The target is a YbjN domain-containing protein.

Target sequence: MTRASAMQAVTNILQQDFKYLYKKVNTTIHTLHLTFQMDSKSHCLQMSFDFQERWCDILCFISPTVLTVDSENYWEALQTVNLINWNIKSRGRFYVDDFGDVAYSLRIDYDMLEKSPKMYAKEIECAVDFWSDLFIPMLNICQGKASFAEAKQFIEAMWGMGVK

Starting binder sequence: MTRYERNKLRRKNARIIDIVLARIGDKEELELDIEVMGSPVSVKVEVDDDDDDDDDGGQRNLTLYIVDDGKEIELMVLVIDMN

Structure prediction before any mutation:
């Protein structure tokens, strides 16, 4: 599968599964961005698609940046991310990076996308679905409004021990 | 391009998107001269009008262009989910 075909396949997934209507597909521009309003007046969720030669890198992240370079909350955020990653069964994983961003990262290989398009549609959907549950507790952690112990209790109550 | 450089580009684009979202309101187009991560950026935005009011709760589609020396270079299509 070519990059252009992969871009079209991902666009079709977004149109069918997220009901997004793209009026213009330009396969010479190898990036796509979505934004999702969340229950916050200060932060939203952004989703970026970076179509490389053989794979697409997808990041789904809280914006603007939630952690300052000197934040005391990095350790709390790292612990929360580790808890989440330990309990999810999807192919993507959450990260805290050294720029202060918290993201869900998923790589889609174009050959696998061609063979299993419905599976990767579900993998893309997981990124948004996880954030629908996790945005507020993660934002609270990053802003120092909650401890890891409080976030763990909330997430475990919401997901139980067999998180999706 | 390295992974580090790709991530910096995504963050620059994320800042452009944040500024556009803050400024666009109900407009059908927007032109901005802004500074992003220490660099000047000229951005043009075209908004696809909602054809019908019954779709207003769903999505808006924006096309963002970088404007450099009078040339418009398509940067991205931004979909805003009004969920």
């Amino acid at each position: 599968m070519t990059r252009a075909s992969a871009m079209q396949a991902v666009t079709n997934i977004l149109q069918q599964d997220f009901k997004y209507l793209y009026k213009k597909v330009n396969t010479t521009i190898h990036t796509l961005h979505l934004t999702f309003q969340m229950d916050s007046k200060s932060h939203c969720l952004q989703m970026s698609f970076d179509f490389q030669e053989r794979w697409c890198d997808i990041l789904c992240f809280i914006s603007p940046t939630v952690l300052t370079v000197d934040s005391e909350n990095y350790w709390e955020a790292l612990q929360t991310v580790n808890l989440i990653n330990w309990n999810i069964k999807s192919r993507g994983r959450f990260y805290v990076d050294d720029f202060g961003d918290v993201a869900y990262s998923l790589r889609i290989d174009y050959d696998m996308l061609e063979k299993s398009p419905k599976m990767y549609a579900k993998e893309i959907e997981c990124a948004v679905d996880f954030w629908s549950d996790l945005f507020i507790p993660m934002l609270n952690i990053c802003q120092g409004k909650a401890s890891f112990a409080e976030a763990k209790q909330f997430i475990e109550a919401m997901w139980g021990m067999g998180v999706k | 391009m390295t992974r580090y450089e790709r991530n910096k580009l995504r963050r620059k684009n994320a800042r452009i998107i944040d500024i556009v979202l803050a400024r666009i309101g109900d407009k059908e187009e927007l032109e901005l001269d802004i500074e992003v991560m220490g660099s000047p950026v000229s951005v043009k935005v075209e908004v696809d009008d909602d054809d019908d009011d019954d779709d207003d709760g769903g999505q808006r589609n924006l096309t963002l262009y970088i404007v450099d020396d009078g040339k418009e270079i398509e940067l991205m299509v931004l979909v805003i989910d009004m969920n």

Every structure and every effect on binding described here is computed rather than measured.

## Mutant 1: R10L

What does R10L, in the binder's first helix, do to the starting design?

Prediction: Computed binding goes down. The binder's Arg10 forms a salt bridge with target Asp50 and rests against target Leu59. Leucine cannot pair with an acid, but the mutant has no reliable modelled pose, so the cause stays uncertain. The starting design remains the template, the best design so far.

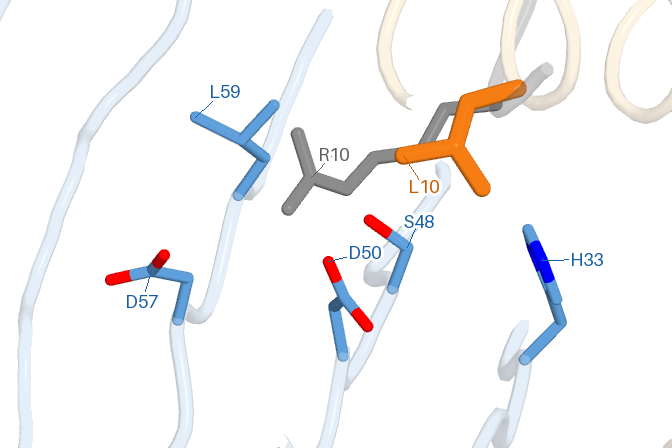
R10L laid onto the starting design's pose, with the old side chain in gray, the new one in orange and target residues, including Asp50 and Leu59, in blue. The close-ups each come from a single predicted structure, whose polar contacts are dashed; the text follows the consensus of the predictions, so the two can differ.

## Mutant 2: I17T

Further along that helix, how does the smaller, more polar side chain of I17T fare?

Prediction: Predicted affinity is about the same, and the template stays. Binder Ile17 lies against target His33 and Gln46, while threonine keeps only Gln46. Meanwhile, binder Arg10 switches its salt bridge from target Asp50 to Asp97.

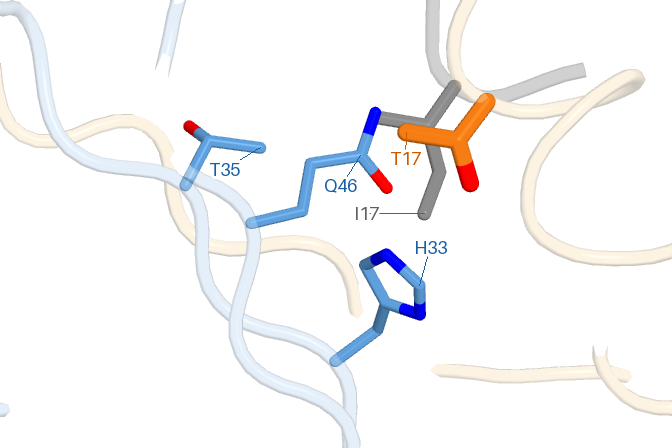
I17T beside target His33, Thr35 and Gln46.

## Mutant 3: N7R

What happens when N7R adds a positive charge to the first helix?

Prediction: This is a far better predicted binder, and it becomes the template. Binder Asn7 only grazes target Leu59, whereas arginine forms a salt bridge with Asp98, part of an acidic patch on the target.

The pose also shifts. In the binder's fourth strand, Met76 gains a backbone hydrogen bond with target His33, the kind that joins neighbouring strands, while binder Arg10 loses its bridge to target Asp50. The gain may owe as much to this rearrangement as to the new charge pair.

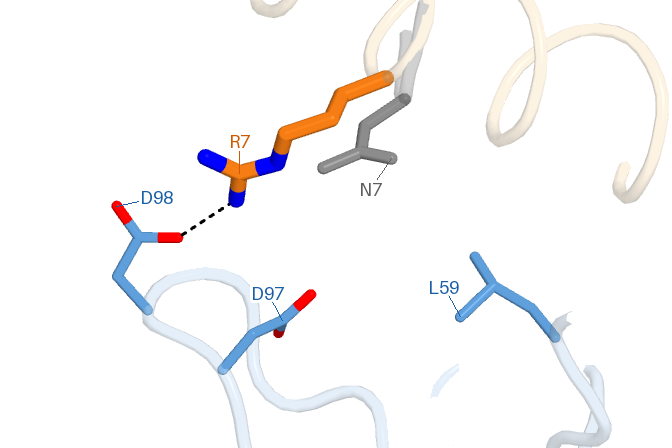
N7R with target Leu59, Asp97 and Asp98.

## Mutant 4: R10L

With Arg7 in the binder, what is the effect of R10L?

Prediction: The predicted loss is large, and the mutation is dropped. Binder Arg10 leans on target Leu59 but has no salt bridge in this template, so a broken charge pair does not explain the result. Again, the mutant cannot be placed with confidence.

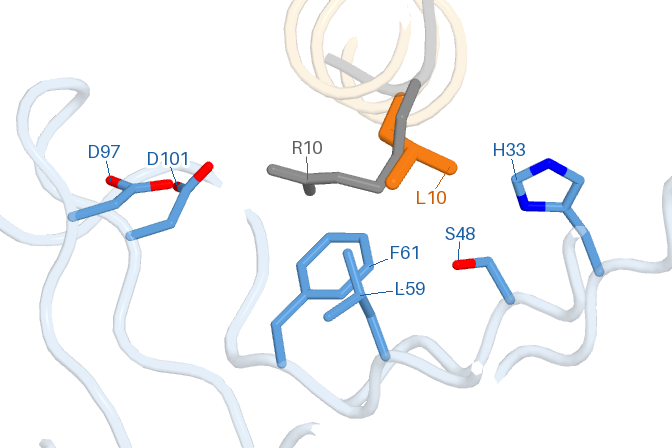
R10L near target Leu59, Phe61, Asp97 and Asp101.

## Mutant 5: R10Y

How does an aromatic ring at the same position, R10Y, compare?

Prediction: Computed binding falls sharply, so the template keeps Arg10. Tyrosine could in principle cover target Leu59 as arginine does, but no trustworthy pose emerges to show what the ring does.

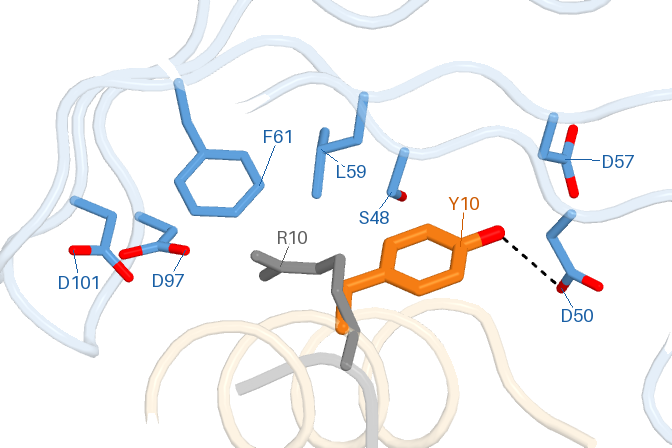
R10Y among target Asp50, Leu59, Phe61 and Asp101.

## Mutant 6: A14N

What comes of A14N, which puts a polar amide in the first helix?

Prediction: The mutant is a far poorer predicted binder and is set aside. Binder Ala14 sits against target Phe61, and its backbone hydrogen bonds to target Gln46. An amide may suit that aromatic surface less well than a methyl group, though the mutant's pose is too uncertain to tell.

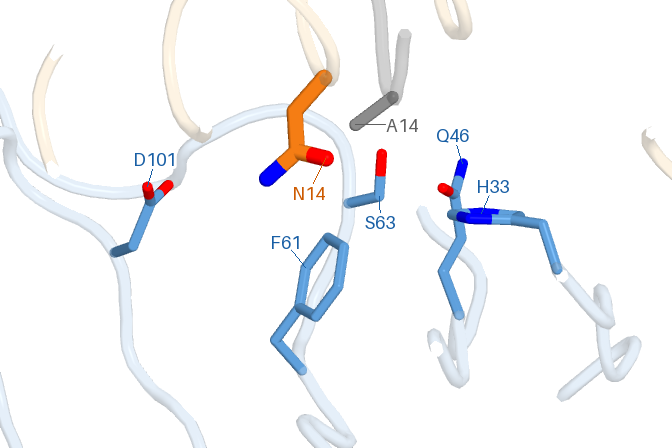
A14N with target Gln46, Phe61 and Ser63.

## Mutant 7: M76Q

Over in the binder's fourth strand, what does M76Q change?

Prediction: Predicted affinity is much higher, and the template now carries N7R/M76Q. Binder Met76 touches target Ile29. Glutamine instead lies against target Val25 and hydrogen bonds to the backbone of Asn26, while keeping the backbone pairing with target His33.

Glutamine is about as long as methionine, and its polar tip plausibly suits the exposed backbone of this target loop. The benefit may also be spread out, since binder Gln59 and Asn61 gain hydrogen bonds to the target backbone at Lys19 and Leu21, respectively.

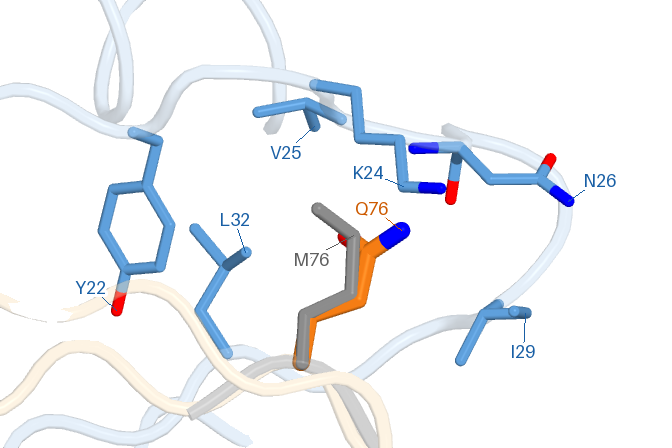
M76Q beside target Val25, Asn26 and Ile29.

## Mutant 8: A14N

How does A14N behave on the N7R/M76Q template?

Prediction: Computed binding again drops steeply, and alanine stays. This time the contacts are visible: binder Asn14 retains both target Phe61 and the backbone bond to target Gln46. Nearby, however, binder Arg10 loses its salt bridge with target Asp101, and binder Asp18 no longer presses against target Ser63. The amide may be unsettling its neighbours on the helix.

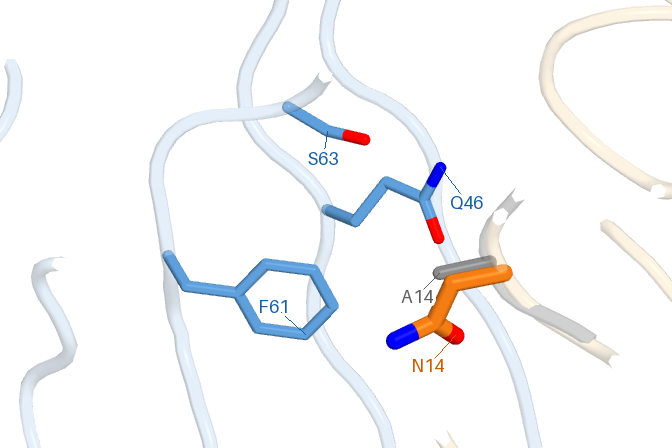
A14N and target residues Gln46, Phe61 and Ser63.

## Mutant 9: R10I

What does the branched, nonpolar side chain of R10I do here?

Prediction: Predicted affinity hardly moves, and the template is unchanged. Binder Arg10 contacts target Leu59 and Phe61 and pairs with Asp101; isoleucine trades all this for a contact with target Asp50. Arginine is therefore not essential here. The newer template may be more forgiving, but the contacts do not settle why isoleucine is tolerated when leucine and tyrosine were not.

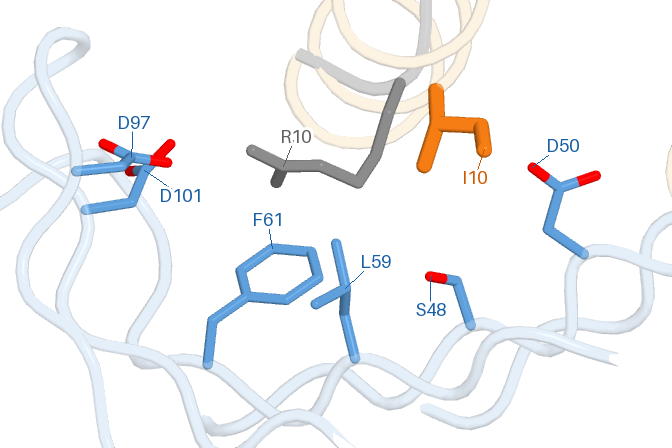
R10I with target Asp50, Leu59, Phe61 and Asp101.

## Mutant 10: A14F

What follows when A14F replaces a methyl group with a large aromatic side chain?

Prediction: The result is a predicted loss, so the template keeps Ala14. Phenylalanine preserves alanine's contacts and also reaches target His33 and Ser48. Yet binder Arg10 loses target Leu59 and Asp101, and binder Asp18 eases off target Ser63. As with asparagine, extra bulk seems to come at the neighbours' expense.

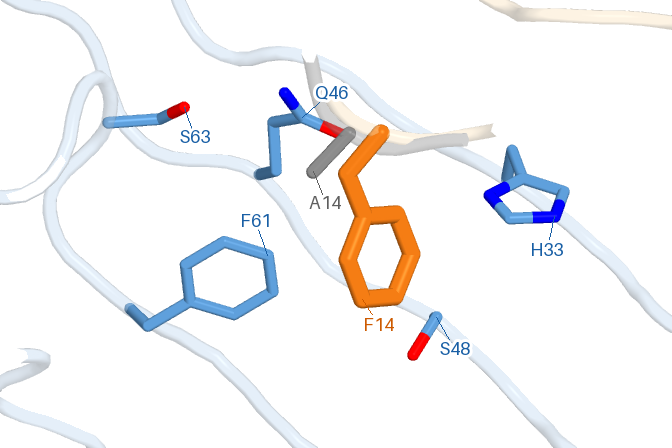
A14F among target His33, Gln46, Ser48 and Phe61.

## Mutant 11: M82V

Near the binder's C-terminus, does M82V make a difference?

Prediction: Computed binding stays about level, and methionine is retained. Both side chains nestle against target Phe36 and Met38, although valine lacks the backbone pairing with target Gln37. A shorter hydrophobic residue appears sufficient for this patch.

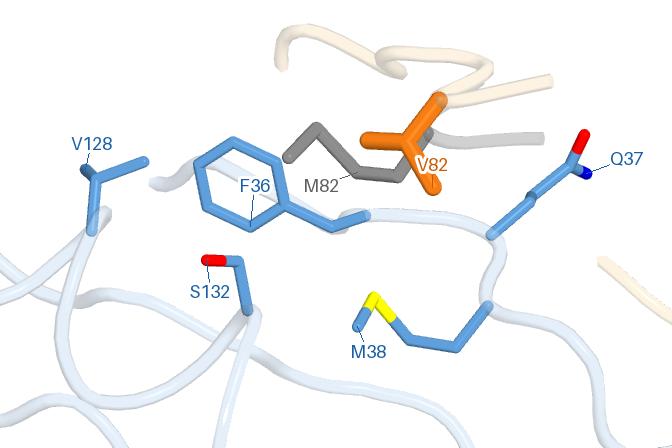
M82V next to target Phe36, Gln37 and Met38.

## Mutant 12: L21Q

How does L21Q, a polar swap late in the binder's first helix, turn out?

Prediction: There is no clear predicted gain or loss, and the template stands. Binder Leu21 rests on target Thr35, while glutamine only brushes Thr35 and Gln37. Binder Ile17 picks up a contact with target Thr35, which may compensate.

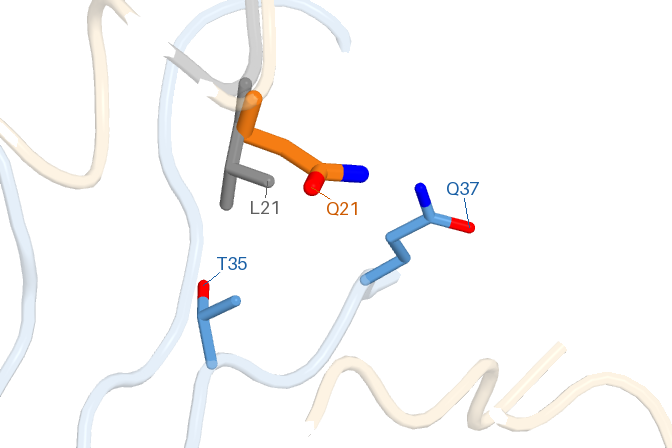
L21Q with target Thr35 and Gln37.

## Mutant 13: Q59Y

In a binder loop, what is the effect of Q59Y?

Prediction: The mutant is a comparable predicted binder and is not carried forward. Binder Gln59 hydrogen bonds to the target backbone at Lys19 and Leu21, which tyrosine merely skims. Either those bonds contribute little, or new contacts offset them, such as a salt bridge between binder Glu46 and target Lys24.

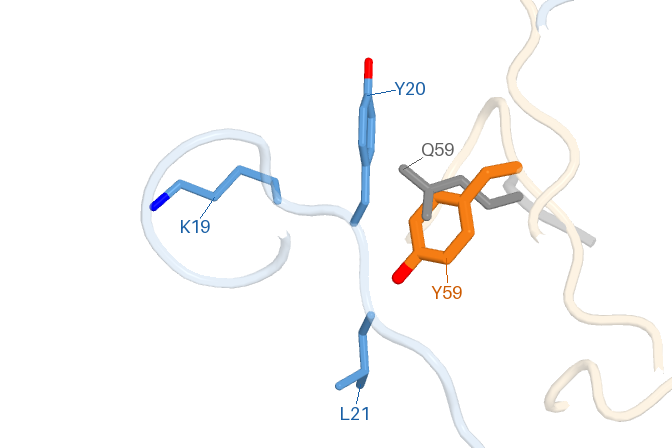
Q59Y beside target Lys19, Tyr20 and Leu21.

## Mutant 14: L75F

What does a larger hydrophobic residue in the fourth strand, L75F, bring?

Prediction: Modelled affinity is essentially unchanged, so leucine stays. Binder Leu75 touches target His33, and phenylalanine extends to Ile29 as well. Binder Glu74 gains a backbone bond with target Thr28 but lets go of Ile29. Added contact does not necessarily mean a predicted gain.

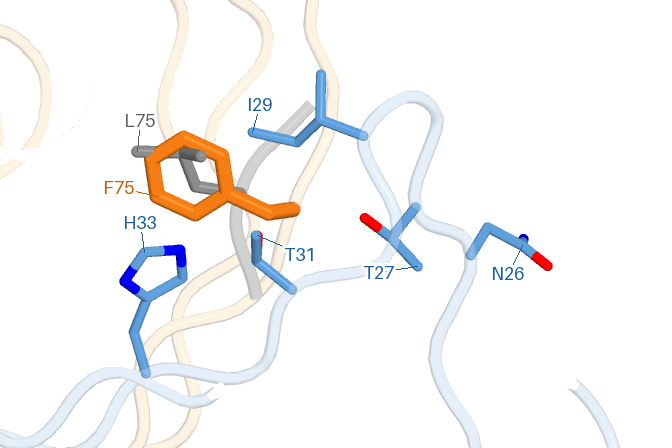
L75F near target Ile29, Thr31 and His33.

## Mutant 15: R7G

What happens when R7G removes the side chain at binder position 7?

Prediction: Computed binding is about the same, and the template keeps Arg7. The salt bridge with target Asp98 disappears, and glycine makes no lasting contact. Binder Arg11 also loses its bridge to target Asp101, though binder Arg10 gains one with target Asp97. Despite the large earlier effect of N7R, its salt bridge looks dispensable here, perhaps because the strand contacts now hold the pose.

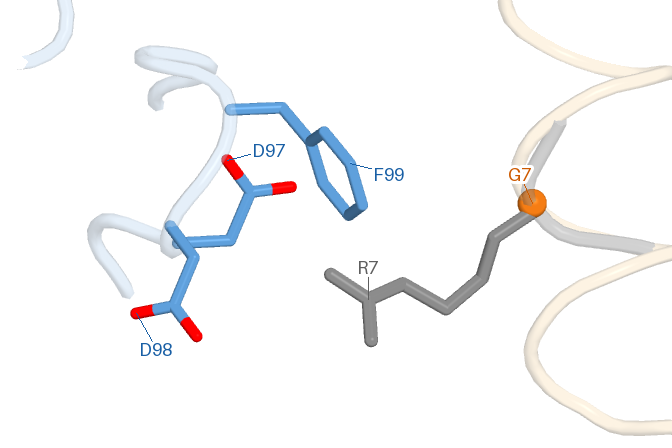
R7G with target Asp97, Asp98 and Phe99.

## What the predictions favor

The best design overall is N7R/M76Q, a far better predicted binder than the start.

Final sequence: MTRYERRKLRRKNARIIDIVLARIGDKEELELDIEVMGSPVSVKVEVDDDDDDDDDGGQRNLTLYIVDDGKEIELQVLVIDMN

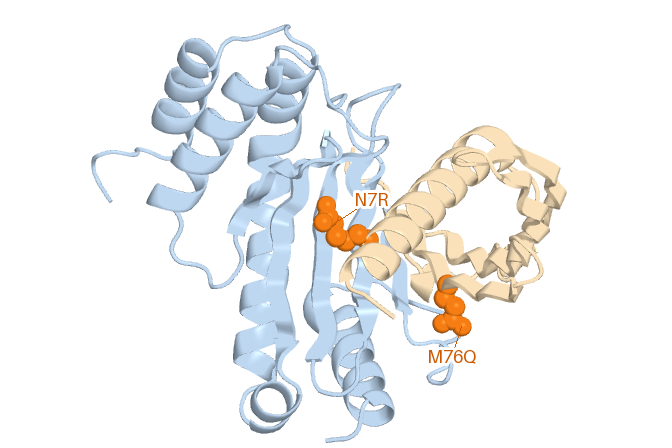
The final complex, with the target in pale blue, the binder in pale orange and the N7R/M76Q side chains as orange spheres.

The predictions favor a binder that grips this target with both a helix and a strand. On the helix, Arg6, Arg7, Arg10 and Arg11 meet the target's acidic Asp50, Asp98 and Asp101. Arginine suits this face, although not every salt bridge is needed. It is the safest choice at binder position 10, where leucine and tyrosine bring predicted losses on earlier templates and isoleucine is neutral on the final one. Position 14, against target Phe61, favors little alanine; avoid the bulkier phenylalanine and especially the polar asparagine.

Along the strand, binder Gln76, Leu78 and Ile80 pair their backbones with target His33, Thr35 and Gln37, and the two hydrophobic side chains cover target Tyr20, Tyr22 and Phe36. Position 76 favors glutamine over methionine, though several mutants lose its bond to target Asn26 at no clear predicted cost. Binder positions 17, 21, 59, 75 and 82 each tolerate the one substitution tried. The priorities are thus an arginine-rich helix, a small side chain at 14, and a paired strand with glutamine at 76.